# Side-chain swaps in an antibody Fv designed against a DUF1027 protein

The starting design is an antibody Fv, modelled with loops from both chains resting on a DUF1027 domain-containing protein from Mycoplasmatota. All structures and binding outcomes here are computational estimates, and none has been measured.

Target sequence: MIIETQFGNFTLIDQTKDAFDIVKFQERYVPETFDKYDYIVGDVASDLLRIKGFFDNTKEKRNLKTIPDYINETCNFACGYFILKRIK

Starting design: VH: EVQLVESGGGLVKPGGSLRLSCAASGFTFSNAQMNWVRQAPGKGLEWVGRIQSKADSYPTDYAAPVKGRFTISRDDSKNTLYLQMNSLKSEDTAVYYCTTFAFSPSSSRSSYYWGQGTLVTVSS VL: QSVLTQPPSVSGAPGQRVTISCTGSSSNIGGANLVYWYQQLPGTAPKLIIYGNNGRPSGVPDRFSASKSGPSASLAITGLQAEDEADYYCQSLDLSLDGIRVFGTGTKVTVL

Predicted starting complex, target first:
């Protein structure tokens, strides 16, 4: 599914518990923080969204290979999450 | 609708001080990273500084020509951004804009928003 | 301080095409994913006309277009009209400066 925004387009790769909300995502997006990332991972608990950026380049500390561990560490059984990949 | 309204500009002598305000409405101010950008008469846009959101505990960054003289602050309870300018110089003469990237609930769109600007003139 | 380089001016007759280059480096345009463009009419605040490298906000005519390649970006105006006479600025983040905004030097478009 393609997500269109004023800060780029994304493929919604995965989500659980209908976690992705375009309004909440747009509210949380800060270009100075997120324009550089290739992936954006969100987690939602108690209607509070947190997003985090990850690089495609595996030489960076936070990269696509670290997304599963991040989700396991931050998003427990009750938490919904989503993964967006930026479309170039 | 998103609005940013600067105020507090005026004529000031070199070495003087001035405080600018930017009143914000139509978006969630506490989530936003806020910026000051200036434009000298007939010149281009120059980034002055920023203050990050509450979630980051409000870090600030400044352009080299103003570092140590200018201070950015914000009051999220009043939806207001401030620029304190001290030790003003003639090269600080410019229109000062506040600007941010924000989601507008009324338009369902995000954009870079700008105020109308406030003129600061530093002249003896 | 980082700055993105633009030509000081470009001109064209009504109906013609003009392009505005914006040249940076790997630490800004080349490394940041997105470039933004602003139009500034005389006596007014800048207005966003291009987001996300090539997107147009609602109300911006399709004769405005943009592209990005490596450390450079370009804005094109086709079907040039008198109302397009303005100053134009590109913007990127600079990653060597902890993600602050950097602006182009500005280009004055003159309609002949």
């Amino acid at each position: 599914m393609i997500i269109e925004t004023q800060f780029g387009n994304f493929t919604l790769i995965d989500q659980t518990k209908d976690a992705f909300d375009i309004v909440k995502f747009q509210e949380r997006y800060v270009p100075e923080t997120f324009d550089k990332y290739d992936y954006i991972v969100g987690d939602v608990a108690s209607d509070l969204l947190r997003i985090k950026g990850f690089f495609d380049n595996t030489k960076e500390k936070r990269n696509l290979k670290t997304i599963p561990d991040y989700i396991n560490e931050t998003c427990n059984f009750a938490c919904g999450y989503f993964i967006l990949k930026r479309i170039k | 609708e998103v609005q940013l309204v600067e105020s507090g500009g005026g004529l000031v002598k070199p070495g003087g001080s001035l405080r600018l305000s930017c009143a914000a409405s139509g978006f969630t101010f506490s989530n936003a990273q806020m910026n000051w950008v200036r434009q000298a008469p007939g010149k281009g846009l120059e980034w002055v500084g920023r203050i990050q959101s509450k979630a980051d505990s409000y870090p600030t960054d400044y352009a080299a020509p103003v570092k140590g003289r200018f201070t950015i602050s914000r009051d999220d309870s009043k939806n207001t951004l401030y620029l304190q300018m001290n030790s003003l110089k003639s090269e600080d003469t410019a229109v000062y804009y506040c600007t941010t990237f924000a989601f507008s609930p009324s338009s369902s769109r995000s954009s870079y928003y700008w105020g109308q600007g406030t003129l600061v003139t530093v002249s003896s | 301080q980082s700055v993105l380089t633009q030509p000081p001016s470009v001109s064209g007759a009504p109906g013609q095409r003009v392009t505005i280059s914006c040249t940076g480096s790997s630490s800004n345009i080349g490394g940041a994913n997105l470039v933004y463009w602003y139009q500034q009419l005389p006596g007014t605040a800048p207005k966003l006309i291009i987001y996300g490298n090539n997107g147009r906000p609602s109300g911006v005519p399709d004769r405005f277009s943009a592209s990005k390649s490596g450390p450079s970006a370009s804005l094109a105006i086709t079907g040039l009209q008198a109302e397009d006479e303005a100053d134009y600025y590109c913007q990127s983040l600079d990653l060597s400066l902890d993600g602050i905004r950097v602006f182009g030097t500005g280009t004055k478009v003159t309609v002949l």

Binder residues carry H: for the heavy chain or L: for the light chain, and target residues have no prefix. Numbering runs sequentially along each chain and follows no antibody scheme.

CDR-H3 lays H:Phe103 against the target's helical residues Val23, Gln26 and Glu27. H:Phe101 lies against Phe7 and Pro31, and H:Tyr112 also meets Pro31. In CDR-H1, H:Asn31 hydrogen-bonds to Arg28, while H:Gln33 rests on Val30 and Glu32. The light chain covers the stretch from Glu32 to Tyr37, with a hydrogen bond from L:Tyr36 to Asp35 and a salt bridge from L:Arg101 to Glu32.

Each trial modifies the current lead, the best design so far, and is compared with it.

## Trial 1: H:Tyr112Phe/L:Tyr36Phe

With H:Tyr112Phe/L:Tyr36Phe, the binder is predicted to fall far short of the current lead, here the starting design. H:Tyr112 lies against Pro31, and L:Tyr36, just after the tip of CDR-L1, hydrogen-bonds to Asp35. Both swaps keep the ring and remove its hydroxyl, and the variant has no reliable placement on the target. Losing the bond to Asp35 is a plausible cause, although either hydroxyl could matter.

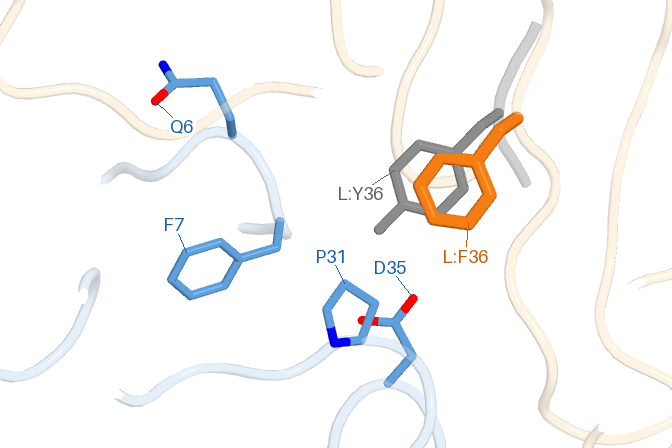
L:Tyr36Phe near Phe7, Pro31 and Asp35, overlaid on the earlier pose, with the old side chain gray, the new one orange and target residues blue. Dashes in these pictures mark polar contacts in a single prediction; a bond that most other predictions lack is treated as absent in the text.

## Trial 2: H:Phe103Pro/L:Leu34Lys

The model suggests that H:Phe103Pro/L:Leu34Lys leaves affinity much lower than before. Proline removes the broad ring covering Val23, Gln26 and Glu27 and constrains the CDR-H3 backbone. In CDR-L1, lysine puts a charge where leucine meets Phe7 and Asp35. No dependable complex emerges, so the loss of nonpolar contact on both chains is only a likely explanation.

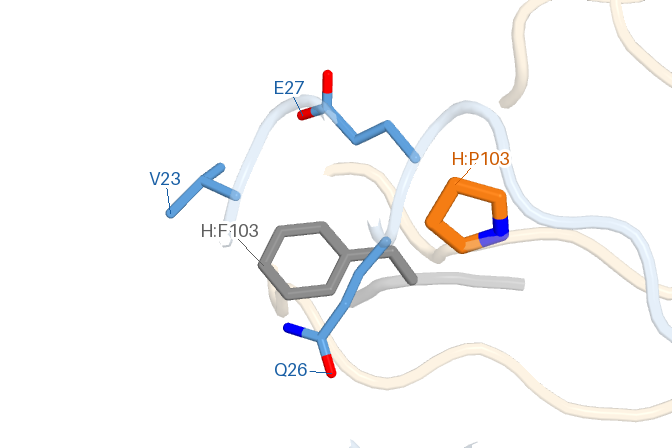
H:Phe103Pro beside Val23, Gln26 and Glu27.

## Trial 3: H:Ser108Gln/H:Arg109Lys

H:Ser108Gln/H:Arg109Lys brings a predicted gain in complex formation. At H:108 in CDR-H3, serine only brushes Gln26, whereas the longer glutamine grazes Val23 as well. Lysine at H:109 keeps both arginine's positive charge and its contact with Gln6. These small differences do not clearly explain the gain. Both swaps are carried forward.

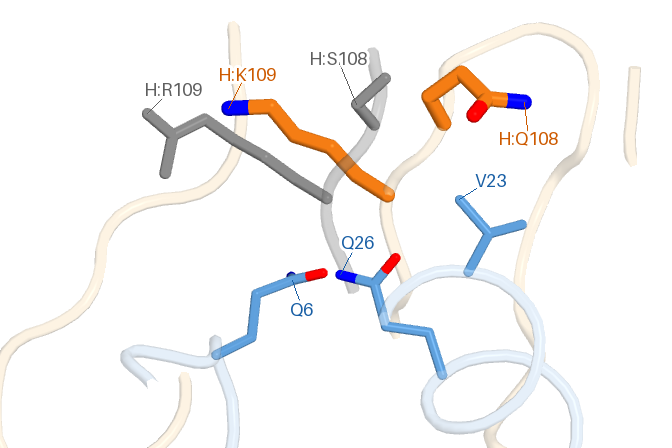
H:Ser108Gln and H:Arg109Lys with Gln6, Val23 and Gln26.

## Trial 4: H:Tyr112Asp/L:Leu93Lys

Computed binding by H:Tyr112Asp/L:Leu93Lys trails that of the current lead by a wide margin. Aspartate at H:112 gives up the tyrosine's contact with Pro31 and finds no lasting partner. In CDR-L3, L:Leu93 lies across Pro31, Glu32 and Asp35, and lysine trades this for a salt bridge to Asp35.

The binder shifts, gaining a salt bridge from H:Asp56 to Lys36 but losing contacts with Val23 and Arg28. The new charge pairs apparently cannot repay the lost packing.

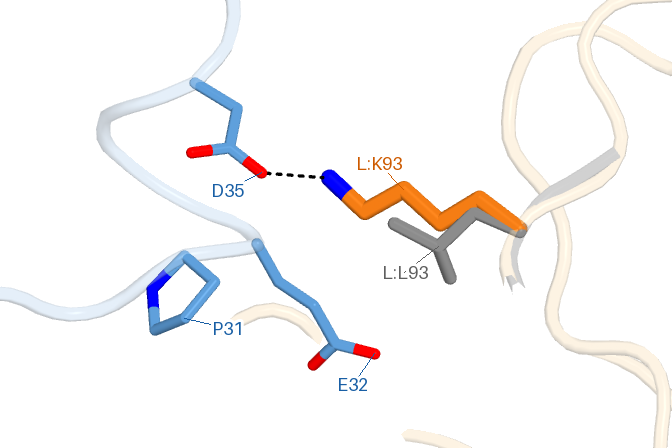
L:Leu93Lys near Pro31, Glu32 and Asp35, with the old binder overlaid on the new pose.

## Trial 5: H:Phe101Tyr/H:Tyr112Arg

The H:Phe101Tyr/H:Tyr112Arg variant's predicted affinity is lower than the current lead's. The ring at H:101 keeps Pro31 but leaves Phe7 for Val30 and Glu32, with a backbone hydrogen bond to the latter. Arginine at H:112 exchanges Pro31 for a salt bridge to Glu32. The binder again shifts, and H:Phe103 loses Val23. Pairing with an acidic residue may be worth less here than keeping the aromatic side chains seated.

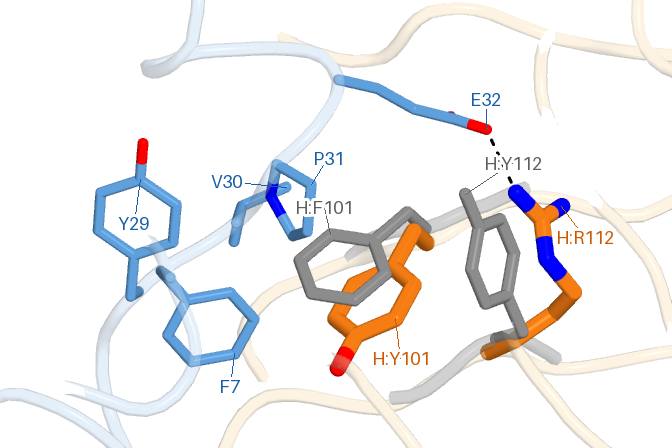
H:Phe101Tyr and H:Tyr112Arg near Phe7, Val30, Pro31 and Glu32, with the old binder overlaid on the new pose.

## Trial 6: L:Gly31Ser/L:Leu95Phe

L:Gly31Ser/L:Leu95Phe favors binding in the model. Neither glycine nor serine at L:31 in CDR-L1 holds a steady contact with the target. At L:95 in CDR-L3, leucine meets Lys36, while phenylalanine spans both Asp35 and Lys36. Charged residues have carbon atoms that a flat ring can cover, which may explain the gain, though the serine could also influence its loop. Both swaps join the current lead.

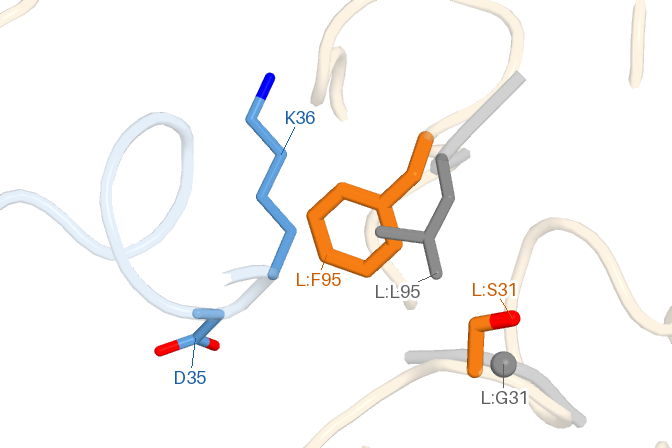
L:Gly31Ser and L:Leu95Phe with Asp35 and Lys36.

## Trial 7: H:Phe103Leu/L:Gly99Ile

Carrying H:Phe103Leu/L:Gly99Ile, the binder is expected to underperform the current lead severely. Leucine is nonpolar but offers Val23, Gln26 and Glu27 less surface than phenylalanine does. L:Gly99 sits at the edge of Glu32, where a branched isoleucine might crowd the interface or strain CDR-L3. The model cannot place this variant with confidence, leaving both explanations open.

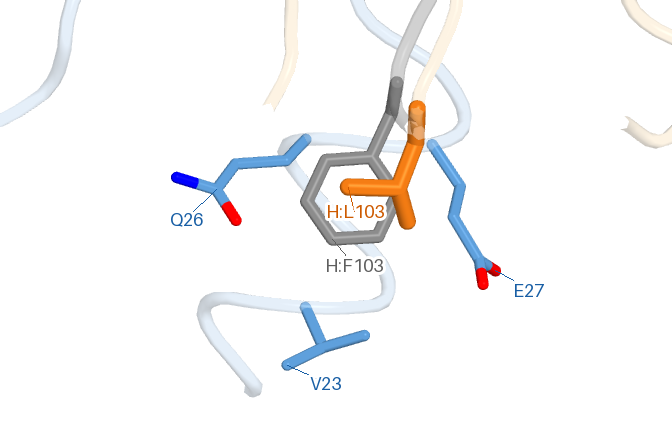
H:Phe103Leu beside Val23, Gln26 and Glu27, overlaid on the earlier pose.

## Trial 8: H:Gln52Glu/H:Tyr112Leu

Modelling indicates that H:Gln52Glu/H:Tyr112Leu leaves affinity far below its previous level. H:52 in CDR-H2 only skims Thr33 before and after, although glutamate adds negative charge near an acidic surface. In the current lead, H:Tyr112 hydrogen-bonds to Glu32. Leucine cannot make this bond and scarcely reaches that residue. L:Asn33 also loses its contacts with Phe7 and Arg86, suggesting that the disturbance spreads to the light chain.

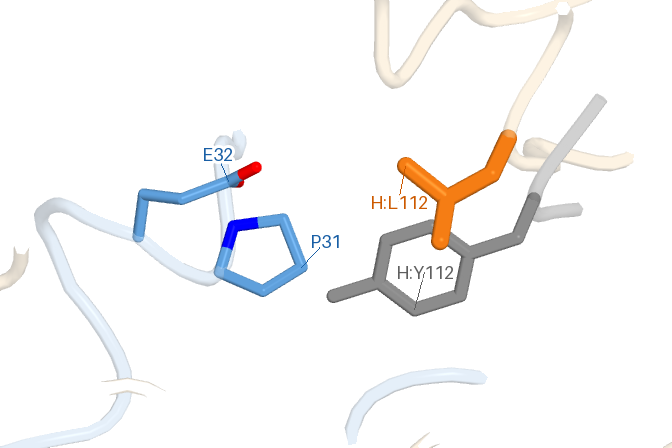
H:Tyr112Leu beside Pro31 and Glu32.

## Trial 9: H:Phe103Glu/L:Asn33Thr

The predicted consequence of H:Phe103Glu/L:Asn33Thr is a large loss of binding. Glutamate replaces the ring with a negative charge at a site bordered by nonpolar Val23 and acidic Glu27. In CDR-L1, L:Asn33 hydrogen-bonds to the Phe7 backbone and rests against Asp35 and Arg86, an arrangement the shorter threonine may not reproduce. With no trustworthy pose for the variant, either mismatch could be responsible.

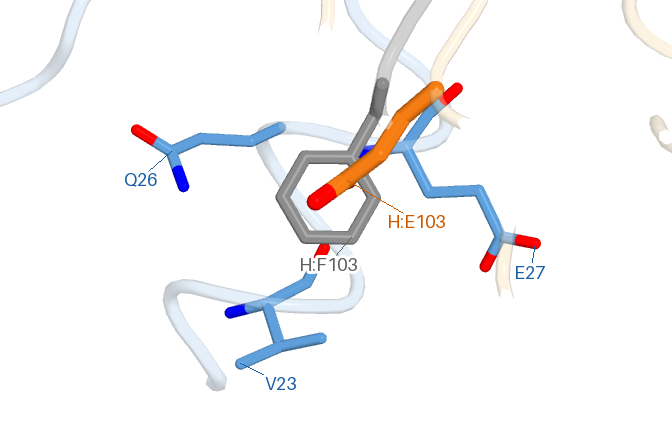
H:Phe103Glu with Val23, Gln26 and Glu27.

## Trial 10: H:Asn31Lys/H:Lys109Ser

Modelled binding by H:Asn31Lys/H:Lys109Ser lags far behind that of the current lead. H:Asn31 hydrogen-bonds to Arg28 and the Glu27 backbone, and lysine would bring a like charge close to that arginine. Serine at H:109 removes the long side chain lying against Gln6. Repulsion and lost reach are reasonable guesses, but the variant's position is too uncertain to check them.

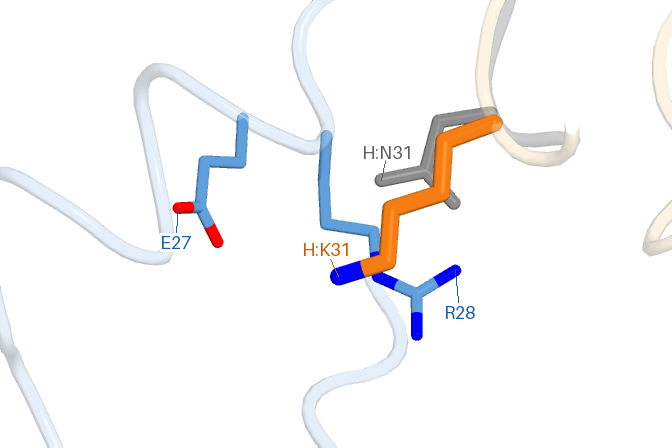
H:Asn31Lys near Glu27 and Arg28, overlaid on the earlier pose.

## Trial 11: H:Gln33Tyr/L:Leu34Ile

The H:Gln33Tyr/L:Leu34Ile variant's computed affinity is higher than the current lead's. Tyrosine at H:33 presents a broad ring to the same Val30 and Glu32 that glutamine meets. At L:34, leucine contacts only Phe7 in the current lead, while isoleucine reaches Asp35 and Arg86 too.

The binder settles differently. H:Asn31 releases Glu27 and Arg28, but H:Phe101 gains Tyr29, H:Ser110 gains Phe7, and the H:Gln108 backbone bonds to Gln26. The wider packing seems to outweigh the lost hydrogen bonds, and both swaps are kept.

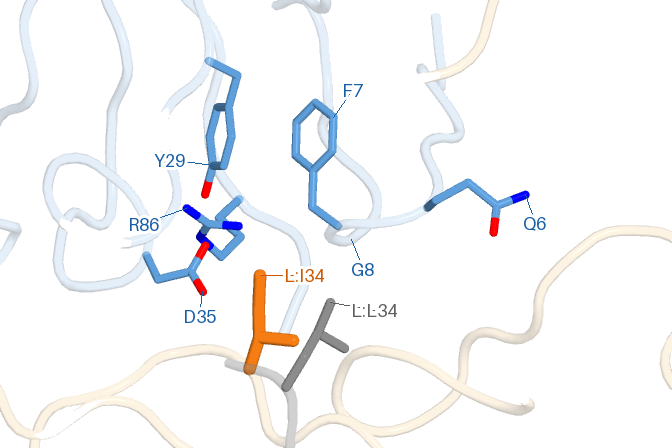
L:Leu34Ile among Phe7, Asp35, Arg86 and their neighbors.

## Trial 12: H:Ala32Val/H:Gln52Lys

H:Ala32Val/H:Gln52Lys has an essentially neutral influence on predicted binding. Neither H:32 in CDR-H1 nor H:52 in CDR-H2 maintains contact with the target, before or after the swaps. The added bulk and charge presumably have nothing there to act on. The current lead stays unchanged.

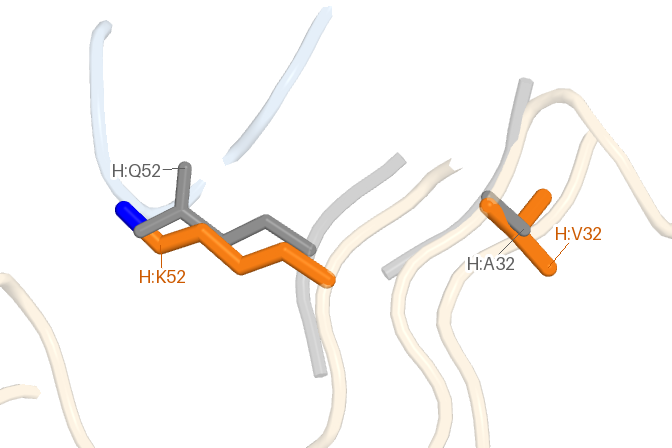
H:Ala32Val and H:Gln52Lys, with no target residue close enough to be drawn.

## Trial 13: H:Tyr33Phe/H:Phe103Val

With H:Tyr33Phe/H:Phe103Val, the binder is predicted to perform much worse than the current lead. Phenylalanine at H:33 preserves the contacts with Val30 and Glu32. Valine at H:103, however, loses Val23 and only brushes Gln26 and Glu27. H:Ser110 also releases Gln26, and H:Phe101 leaves Tyr29. The contacts point toward the smaller side chain at H:103, although the missing hydroxyl at H:33 may contribute.

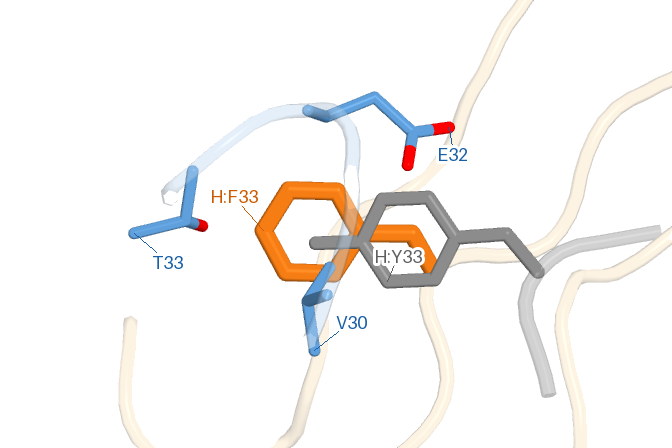
H:Tyr33Phe beside Val30, Glu32 and Thr33.

## Trial 14: H:Phe103Leu/L:Leu93Tyr

The model suggests that H:Phe103Leu/L:Leu93Tyr lowers affinity. Leucine at H:103 retains Val23 and Glu27 but misses Gln26, while tyrosine at L:93 retains Pro31 and Glu32 but misses Asp35. A new salt bridge from H:Arg50 to Glu32 accompanies reduced packing by H:Phe101 and H:Ser110. Each replacement seems to fit its patch less completely. The drop is milder than in trial 7, but both the partner swap and the lead differ.

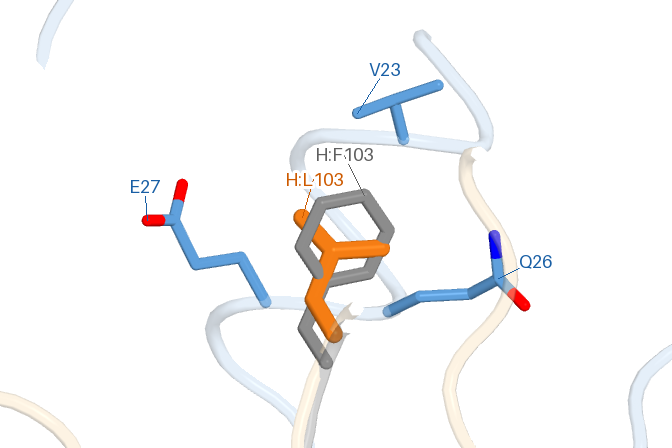
H:Phe103Leu with Val23, Gln26 and Glu27.

## Trial 15: H:Gln108Ile/L:Ile34Tyr

H:Gln108Ile/L:Ile34Tyr produces a predicted loss in complex formation. Tyrosine at L:34 gives up Asp35, but reaches Gly8 and hydrogen-bonds to Arg86 and the Phe7 backbone. Isoleucine at H:108 loses the backbone bond to Gln26, and H:Ser110 loses its own backbone bond there. Since these bonds involve the main chain, CDR-H3 has probably moved, which either swap could cause. New bonds around one residue need not improve the whole interface.

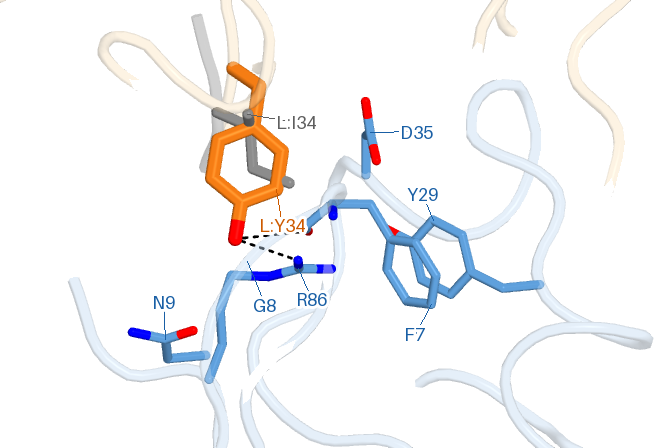
L:Ile34Tyr near Phe7, Gly8, Asp35 and Arg86.

## Trial 16: H:Ala32Val/L:Val35Thr

Predicted binding by H:Ala32Val/L:Val35Thr resembles that of the current lead. Neither H:32 nor L:35 in CDR-L1 has a persistent target partner in either form, and threonine keeps roughly valine's shape. L:Phe95 picks up Glu32 without evident benefit. As in trial 12, modest changes away from the contact surface appear to be tolerated, and neither swap is adopted.

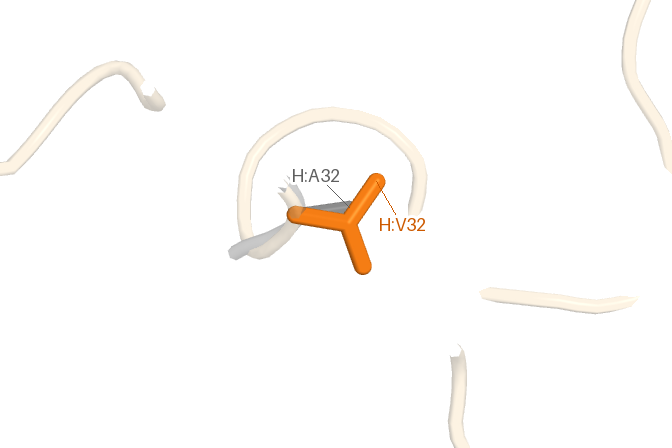
H:Ala32Val, with no target residue near enough to appear.

## Trial 17: H:Ser111Ile/L:Phe95Met

The H:Ser111Ile/L:Phe95Met variant's expected affinity is far lower than the current lead's. H:111 in CDR-H3 meets Gln6 as either serine or isoleucine. Methionine at L:95 keeps Lys36 but loses Asp35, recalling the original leucine. Although the heavy chain gains contacts with Glu32 and Thr33, H:Ser110 loses its backbone bond to Gln26 and L:Ile34 leaves Arg86. The lost ring may matter, as may the added bulk beside H:Ser110.

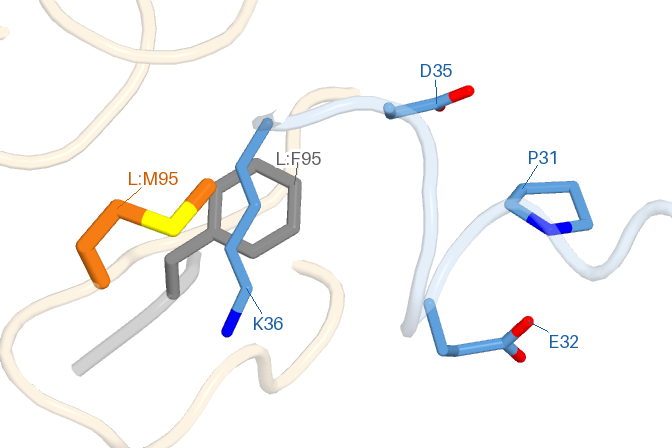
L:Phe95Met near Pro31, Glu32, Asp35 and Lys36.

## Trial 18: H:Ser110Lys/H:Ser111Gly

H:Ser110Lys/H:Ser111Gly strongly disfavors binding in the model. H:Ser110 fits against Phe7 and Gln26, hydrogen-bonding to the latter through both its backbone and its hydroxyl. Lysine may be too long for this space, while glycine removes the side chain beside Gln6 and makes the loop more flexible. No credible pose is found to distinguish these effects.

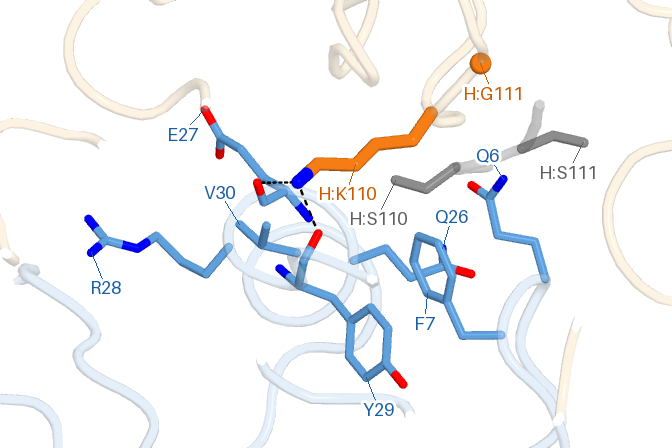
H:Ser110Lys and H:Ser111Gly near Gln6, Phe7 and Gln26.

## The final design

The best design is the one from trial 11, carrying H:Gln33Tyr/H:Ser108Gln/H:Arg109Lys/L:Gly31Ser/L:Leu34Ile/L:Leu95Phe. It is predicted to bind far better than the starting design, and its interface is modelled with confidence. Because the swaps arrive in pairs, none can claim a gain alone.

Final design: VH: EVQLVESGGGLVKPGGSLRLSCAASGFTFSNAYMNWVRQAPGKGLEWVGRIQSKADSYPTDYAAPVKGRFTISRDDSKNTLYLQMNSLKSEDTAVYYCTTFAFSPSSQKSSYYWGQGTLVTVSS VL: QSVLTQPPSVSGAPGQRVTISCTGSSSNIGSANIVYWYQQLPGTAPKLIIYGNNGRPSGVPDRFSASKSGPSASLAITGLQAEDEADYYCQSLDFSLDGIRVFGTGTKVTVL

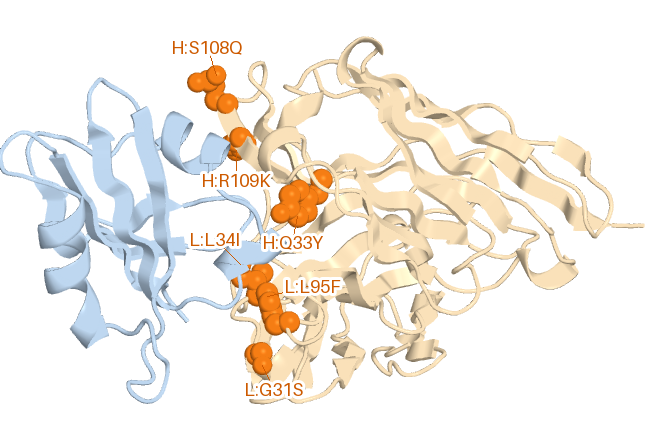
The whole final complex, with the target pale blue, the binder pale orange and side chains that differ from the start shown as orange spheres.

## What this target wants from a binder

The predictions favor broad side chains over the target's exposed carbon surfaces. H:Phe103 covers Val23, Gln26 and Glu27, while H:Phe101 and H:Tyr112 meet at Pro31. Every variant replacing H:Phe103 or H:Tyr112 fares worse, although each carries a second swap. The improved designs add rings at H:33, over Val30 and Glu32, and at L:95, over Asp35 and Lys36. Branched nonpolar residues suit L:34, beside Phe7, and L:93, beside Pro31.

Around this packing, the predictions favor precisely placed, uncharged hydrogen-bonding groups. Small H:Ser110 and the H:Gln108 backbone hold Gln26, L:Tyr36 bonds to Asp35, and L:Asn33 engages the backbone from Asp35 to Tyr37. The framework residue L:Tyr51, never varied here, lies along the segment from Thr5 to Asn9.

The changes to avoid, by these predictions, are shrinking the central rings, removing the hydroxyls of H:Tyr112 and L:Tyr36 together, adding bulk at H:110 or H:111, and trading packing for salt bridges to Glu32 or Asp35. Modest swaps away from the interface offer no predicted gain.